Designing an antibody Fv against Hfq

The target was the bacterial RNA-binding protein Hfq: MAKSQINVQDQFLNKVRKEKIWVNVQLTTGKELEGYITSFDNFSLILKSSTDQLIYKHAISCISPYDKTGKFQTFEEKPGT

The starting Fv, numbered sequentially along each chain, was: VH: QVQLQQWGAGLLKPSETLSLTCAVYGGSPGMLIDSWIRQPPGKGLEWIGEIISGEKEVYNPSLKSRVTISVDTSKNQFSLKLSSVTAADTAVYYCARTTRRGNKVLSNNWGQGTLVTVSS VL: DVVMTQSPLSLPVTPGEPASISCRSSQSLLSSSGYNGLDWYLQKPGQSPQLLIYLASNRASGVPDRFSGSGSGTDFTLKISRVEAEDVGVYYCMQILEYPDTFGQGTKVEIK

Structure prediction before any mutation:
């Protein structure tokens, strides 16, 4: 099988940014923030809601995308059998 | 607590542009879904489109070439423009805001409605 | 577009009696995350629609507990356990899973 090196972090962050997908950001403290990811670099991201917040990536436990029903979306994987 | 008030011209001639504004008073932080819905007299409801937290615009494909929803965040207002109207666009037009947090609806509020009549 | 079909379209009721409204979708409204993208609205005479039930079974804030929603996939039901005079109006189901959002035709509930 051909080895594929996909940077899942970059793929995820670019998808939610470009598609303007509302996300939940759970911090390692358990605090949850919501908004759009408008930009990011290797160390941080900007989360926009009513205001902009800089969040350092090392403080993030997970990022979960929502649709308008409030449920989590995941990237579709290529079908395989 | 959350109140929506809407306004705009109610009588149009064919080919004119419908323009309505909705102002939102109050509310909580969250994912904001700002929508326009219309109802022809004596008929059911038709979703026109929405703008999600001032960023993501989605329109009913049946109207997409003629419709624009926009936001003025400084005034907490959103608006509808529908170009090239015909008699078929005669309806009561409603604005609505749904505020969500995860899978919960924190609030859902509608404007009072504006009857827009397009003369034949 | 997802087609939403309500039945009955007209529902005369006697106050104090239960009422039930059916909504059927042309495709499943069950998301991959286990929520049904189906809302119920009431439009009282001369008023704007008001949200009653969201995601098939959750009552909106301020909605009396005599209103309940159930169902999954393609078949949904709104129940009013004891109809009151203030419950008259047109009830709409609405799906929000697939754009464009679409409404059922409405069920007119009135006192007979």

All structures and effects on binding below are a prediction model's presumably reasonable guesses, not measurements.

Round 1. VL Y35Q + Y99D was predicted to diminish binding. Y35 in CDR-L1 had packed against Hfq K71, and Y99 in CDR-L3 against Hfq K68. The variant could not be placed reliably. Aromatic rings can cover the hydrocarbon stem of a lysine, and losing that cover may have outweighed any attraction from the new aspartate.

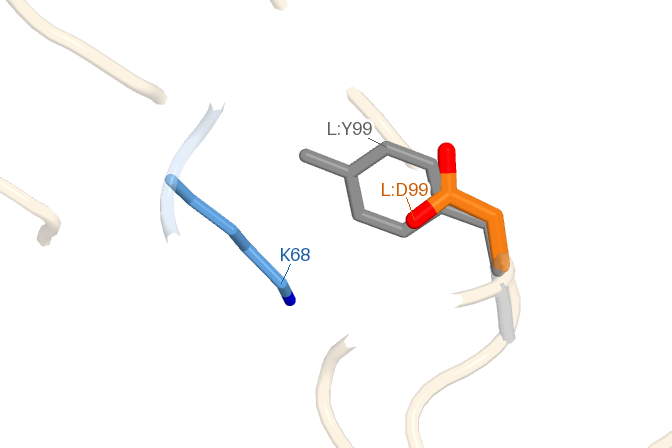
VL Y99D near Hfq K68, overlaid on the earlier pose, with the old side chain gray, the new one orange and target residues blue. In every panel, a dashed line is a polar contact in that particular model; the text goes by what most predictions agree on, which may be fewer bonds.

Round 2. With VL L97F, predicted affinity was lower. This CDR-L3 leucine had only grazed Hfq K71, and the phenylalanine variant had no dependable pose. A larger, rigid side chain may have been hard to accommodate there.

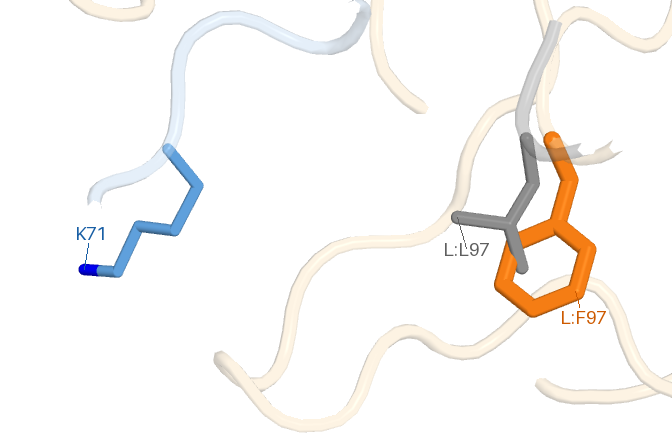
VL L97F beside Hfq K71.

Round 3. VH E50Q + K56E + VL Y99D was expected to reduce affinity sharply. In CDR-H2, E50 had formed a salt bridge with Hfq K68, while K56 had brushed Hfq E19, K20 and Y36. The swaps neutralized the first, reversed the charge of the second and removed the VL Y99 ring from K68. Any of these could have contributed, and the binding geometry became uncertain.

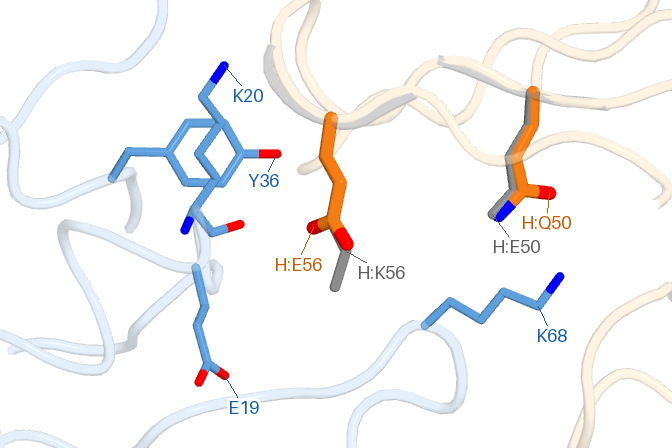
VH K56E and E50Q overlaid on the earlier pose, with Hfq E19, K20, Y36 and K68.

Round 4. Predicted binding was greatly reduced by VH R100T + G102Q + VL Y99F. In CDR-H3, R100 had lain against Hfq K68 and T69 and hydrogen-bonded to their backbone, while the G102 backbone had bonded to Hfq E34. Threonine lacks arginine's reach, glutamine restricts a backbone more than glycine, and phenylalanine drops the hydroxyl of the tyrosine beside K68. No trustworthy pose emerged to show which mattered.

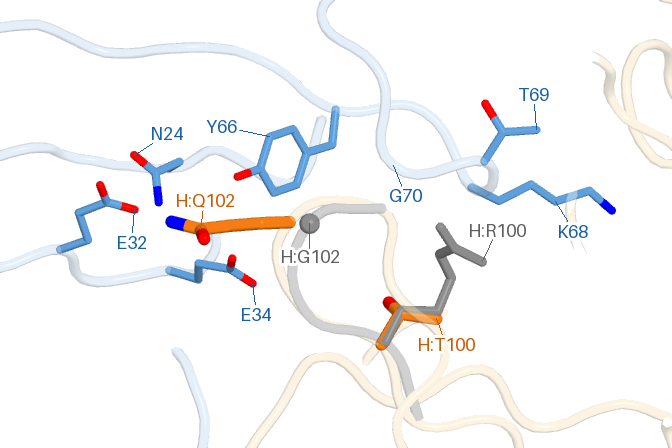
VH R100T and G102Q overlaid on the earlier pose, near Hfq E34, K68 and T69.

Round 5. VH E50W lowered predicted affinity. A bulky neutral ring replaced the carboxylate that had paired with Hfq K68, and the complex could not be modelled with confidence. This single swap suggested that the lysine was better served by a compact acidic partner.

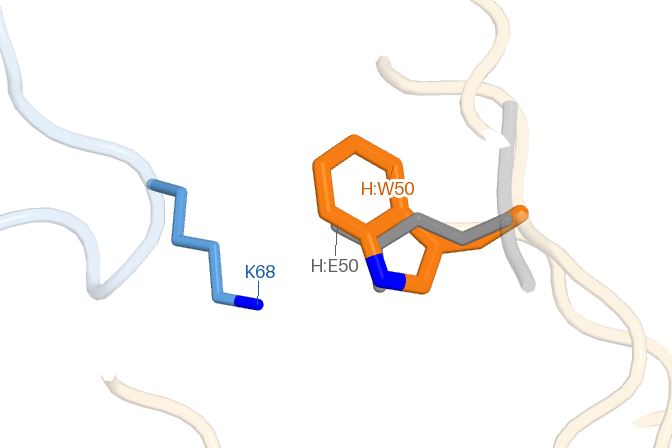
VH E50W beside Hfq K68.

Round 6. VH S53T + R100E was predicted to diminish binding severely. S53 in CDR-H2 had rested against Hfq W22 and Y36, where an added methyl group might crowd the rings. Glutamate could not donate the hydrogen bonds that R100 had made to the Hfq K68 and T69 backbone. Both explanations remained tentative, since the variant's placement was unresolved.

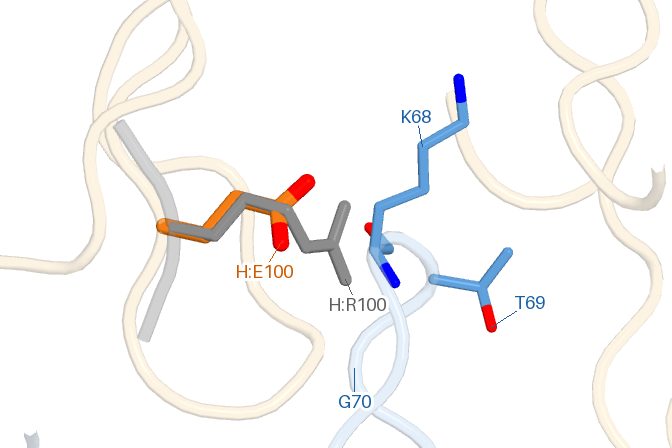
VH R100E overlaid on the earlier pose, with Hfq K68, T69 and G70.

Round 7. For VL I96W, predicted binding was reduced. The CDR-L3 isoleucine had packed against Hfq K68 and T69, whereas tryptophan gave no reliable pose and was perhaps too large for the space. The starting design remained the current lead.

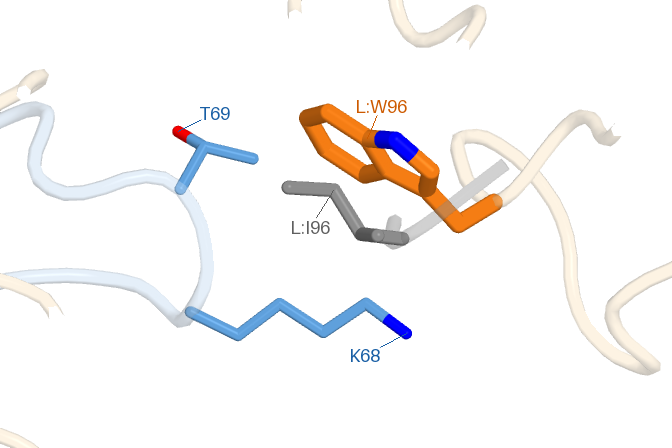
VL I96W beside Hfq K68 and T69.

Round 8. VL L97S was predicted to boost binding and became the current lead. Serine made only glancing contact with Hfq T69 and K71, but the surrounding interface shifted. VH I33 now packed on Hfq K68, VH N103 on Y66 and VL S31 on G70. In exchange, VH E55 lost its salt bridge to Hfq K20, VH R100 its bond to the K68 backbone, and VL I96 its packing on T69. Together with the phenylalanine result, this suggested that a small residue at VL 97 let the loops settle better.

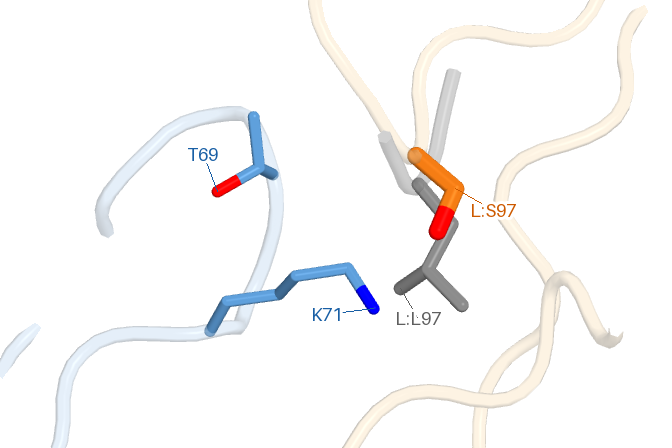
VL L97S beside Hfq T69 and K71.

Round 9. Predicted affinity was much lower with VH K56A + VL S32H. In the current lead, K56 packed on Hfq K20, and S32 in CDR-L1 hydrogen-bonded to the Hfq G70 backbone. Alanine removed a long contact surface, and histidine replaced a small hydroxyl with a ring. The pose was indeterminate, and the effects of the swaps could not be separated.

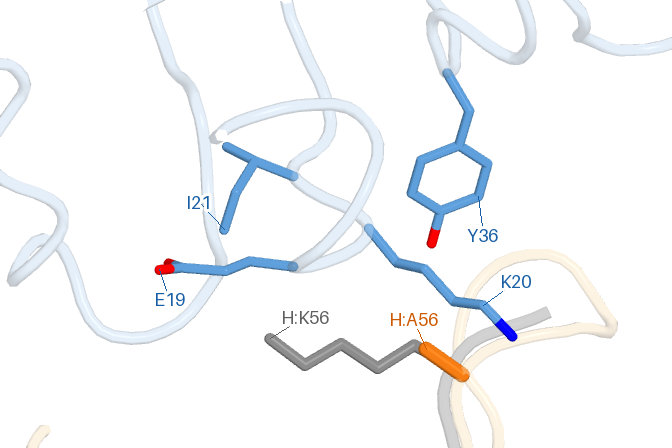
VH K56A overlaid on the earlier pose, with Hfq E19, K20, I21 and Y36.

Round 10. VH K56A + VL S97T was expected to reduce affinity greatly. Threonine added a methyl group where serine had skimmed Hfq T69 and K71, and no convincing pose resulted. The swap shared with round 9 cast suspicion on K56A, whose short side chain probably could not reach Hfq K20.

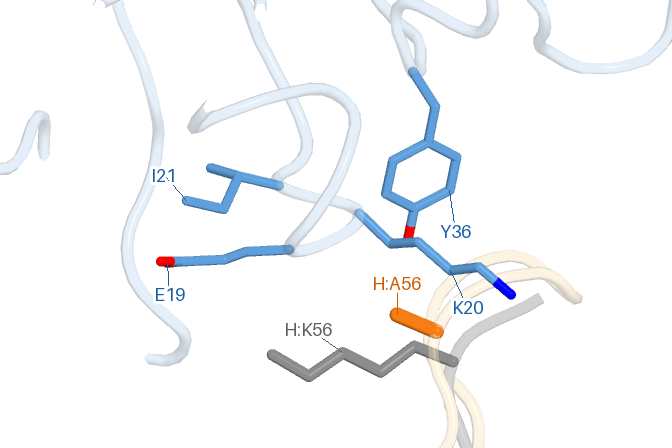
VH K56A near Hfq E19, K20, I21 and Y36.

Round 11. With VH G30S + S53T, predicted binding fell steeply. G30 in CDR-H1 had lightly touched Hfq W22, and S53 had packed on W22 and Y36. Both swaps added bulk beside this aromatic patch, which may have left too little room, although the variant's pose was too uncertain to show it.

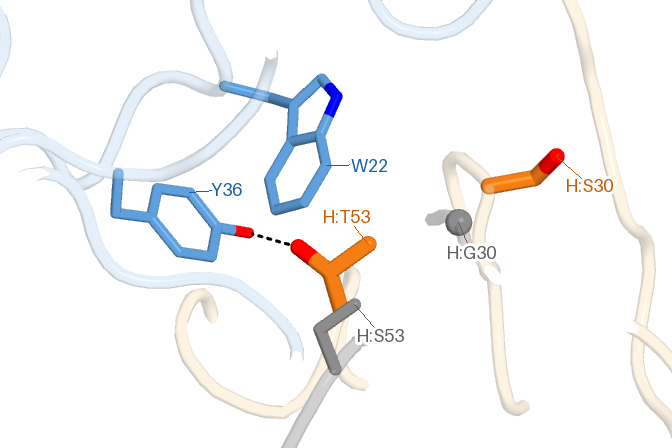
VH S53T and G30S beside Hfq W22 and Y36.

Round 12. VL S32H + S33N was expected to enhance affinity, and both swaps entered the current lead. Where S32 had bonded to the Hfq G70 backbone, H32 made a backbone-to-backbone hydrogen bond with G70, bonded to the K71 backbone and packed on K71 and Q73. N33 grazed G70, whereas S33 had had no steady contact in the preceding lead. VH R100 also regained its bond to the Hfq K68 backbone. Histidine offers both a flat face and polar nitrogens, which plausibly suited this loop, though its share of the gain was not isolated.

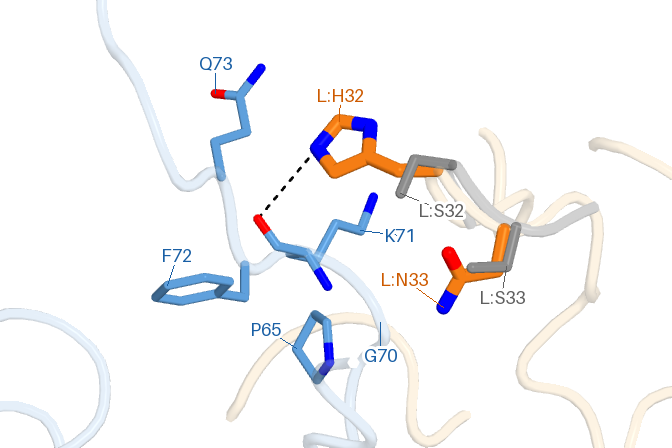
VL S32H and S33N beside Hfq G70, K71, F72 and Q73.

Round 13. VH S107G was predicted to diminish binding markedly. Neither residue at this CDR-H3 position made steady contact with the target. Yet VH I33 and I52 lost their packing on Hfq K68, and VH E55 its backbone hydrogen bond to K20. Glycine may have loosened a loop that supported the binding surface.

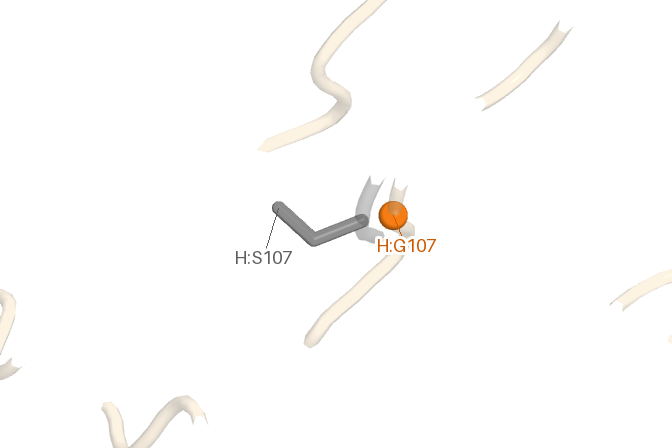
VH S107G, with no target residue close enough to draw.

Round 14. VH K56A + VL S97T, now made in the newer lead, again gave a far lower predicted affinity. As before, the swaps removed the lysine lying against Hfq K20 and enlarged the serine near T69 and K71, leaving no credible pose. The new CDR-L1 contacts apparently could not compensate.

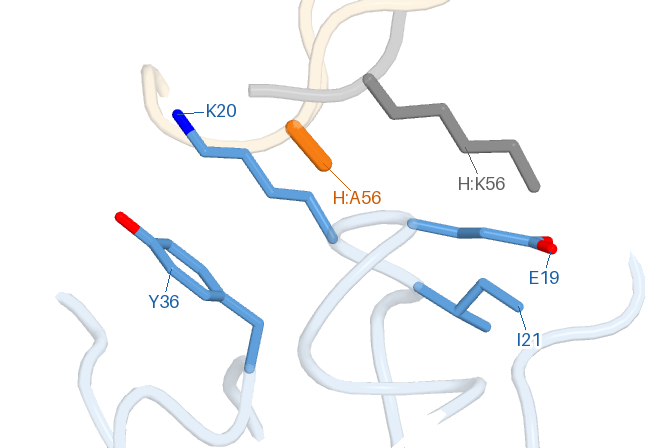
VH K56A with Hfq E19, K20, I21 and Y36.

Round 15. Predicted binding was strongly reduced for VH G30S + VL L30I + S31A. VH S30 brushed Hfq E34 as well as W22, VL I30 lost leucine's light contact with K71, and VL A31 still packed on G70. Elsewhere, VH I52 lost its packing on Hfq K68 and VH G102 its bond to E34. The local changes seemed too modest to explain the drop, so the loops may have shifted.

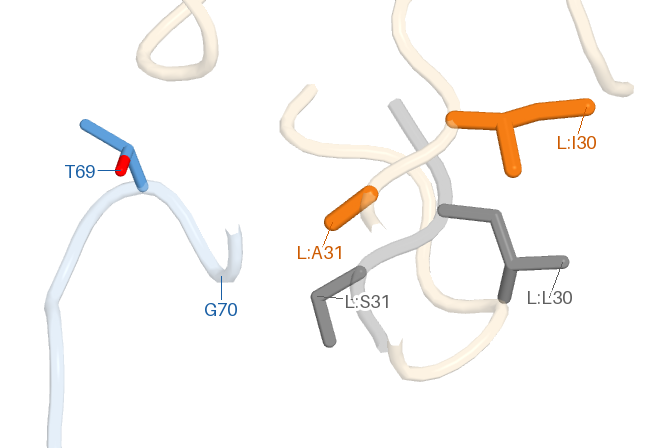
VL S31A and L30I near Hfq T69 and G70.

Round 16. VH G30L + G102A + VL I96A was expected to reduce affinity substantially. VH L30 still only grazed Hfq W22, and VH A102 kept the backbone bond to E34, but VL A96 barely reached K68, on which isoleucine had packed. VH I52 also lost its packing on K68, VH R100 its bond to the K68 backbone, and VH E55 its backbone bond to Hfq K20. A looser enclosure of K68 was a plausible cause, though no single swap could be blamed.

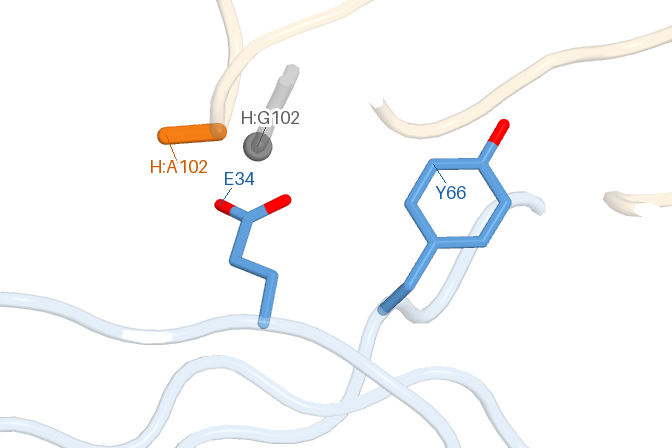
VH G102A near Hfq E34 and Y66.

Round 17. VH P29E left predicted affinity far lower. Neither residue at this CDR-H1 position touched the target steadily, but VH E50 and I52 lost their packing on Hfq K68, and VH E55 its backbone bond to K20. Proline restricts backbone motion, so it may have held the loop in a useful shape.

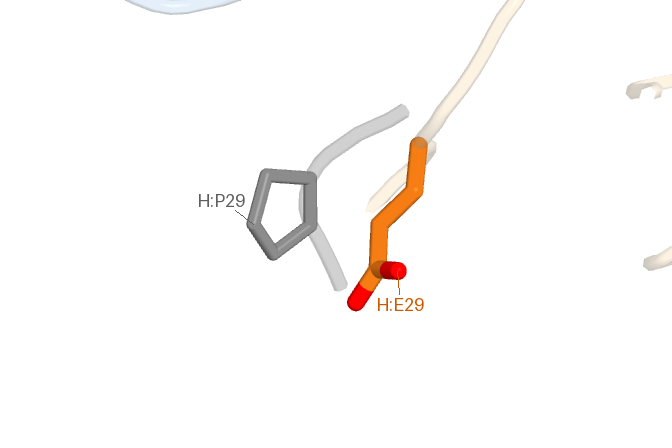
VH P29E, with no target residue within drawing range.

Round 18. With VH L32K + VL Y35K + S97T, predicted binding was improved, and all three swaps were kept. VH 32 in CDR-H1 and VL 35 in CDR-L1 had no steady target contact before or after, and T97 skimmed Hfq T69 and K71 just as serine had. Nearby, VL S31 gained a hydrogen bond to the T69 backbone, and VL N33 packed on G70 and bonded to it backbone to backbone. VH G102 lost its bond to Hfq E34. The benefit appeared indirect and could not be assigned to one swap. That S97T was tolerated here pointed further toward VH K56A as the liability in rounds 10 and 14.

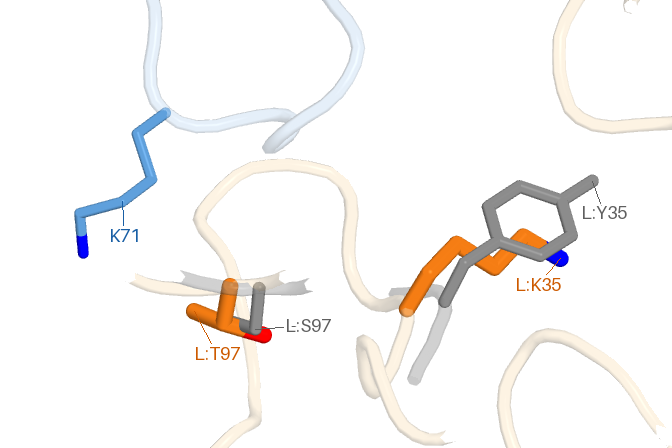
VL S97T and Y35K near Hfq K71.

The best design overall carried VH L32K + VL S32H + S33N + Y35K + L97T. Its predicted affinity was far higher than that of the start, and its interface was modelled with moderate confidence.

Its sequence was: VH: QVQLQQWGAGLLKPSETLSLTCAVYGGSPGMKIDSWIRQPPGKGLEWIGEIISGEKEVYNPSLKSRVTISVDTSKNQFSLKLSSVTAADTAVYYCARTTRRGNKVLSNNWGQGTLVTVSS VL: DVVMTQSPLSLPVTPGEPASISCRSSQSLLSHNGKNGLDWYLQKPGQSPQLLIYLASNRASGVPDRFSGSGSGTDFTLKISRVEAEDVGVYYCMQITEYPDTFGQGTKVEIK

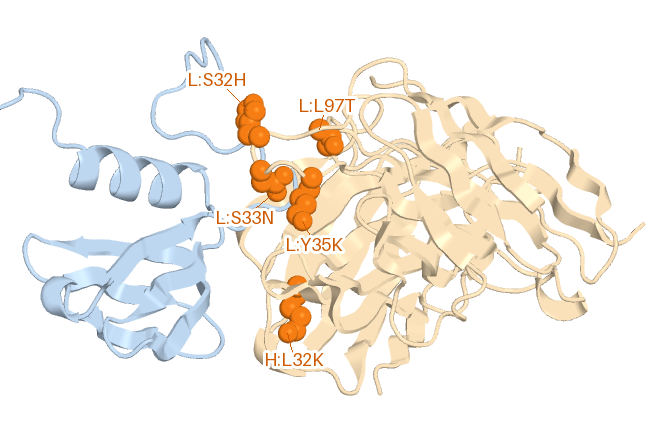
The final complex, with Hfq pale blue, the Fv pale orange and side chains that differ from the start as orange spheres.

The predictions favored, above all, enclosing Hfq K68. Acids at VH E50 and VL D101 paired with its charge, VH I33, VH I52, VL I96 and VL Y99 packed around it, and VH R100 donated a hydrogen bond to its backbone. Along Hfq T69 to Q73, they favored polar residues able to bond to the exposed backbone, namely VL S31, H32 and N33. VL E98 paired with Hfq K71, and a small serine or threonine suited VL 97.

At the other side of the site, the modelled interface had VH M31 against Hfq W22, a small VH S53 against W22 and Y36, and the VH I52 backbone bonded to Y36. An acid at VH E55 paired with Hfq K48, while the long VH K56 lay on K20 and reached the E19 backbone.

The predictions argued against large aromatics at VH 50, VL 96 or VL 97, and against the swaps VH P29E and S107G, even though those positions lay off the contact surface. Less certainly, because the swaps came only in combinations, they favored keeping VH G30, S53 and G102 small, VH K56 and R100 long and basic, and tyrosine at VL 99.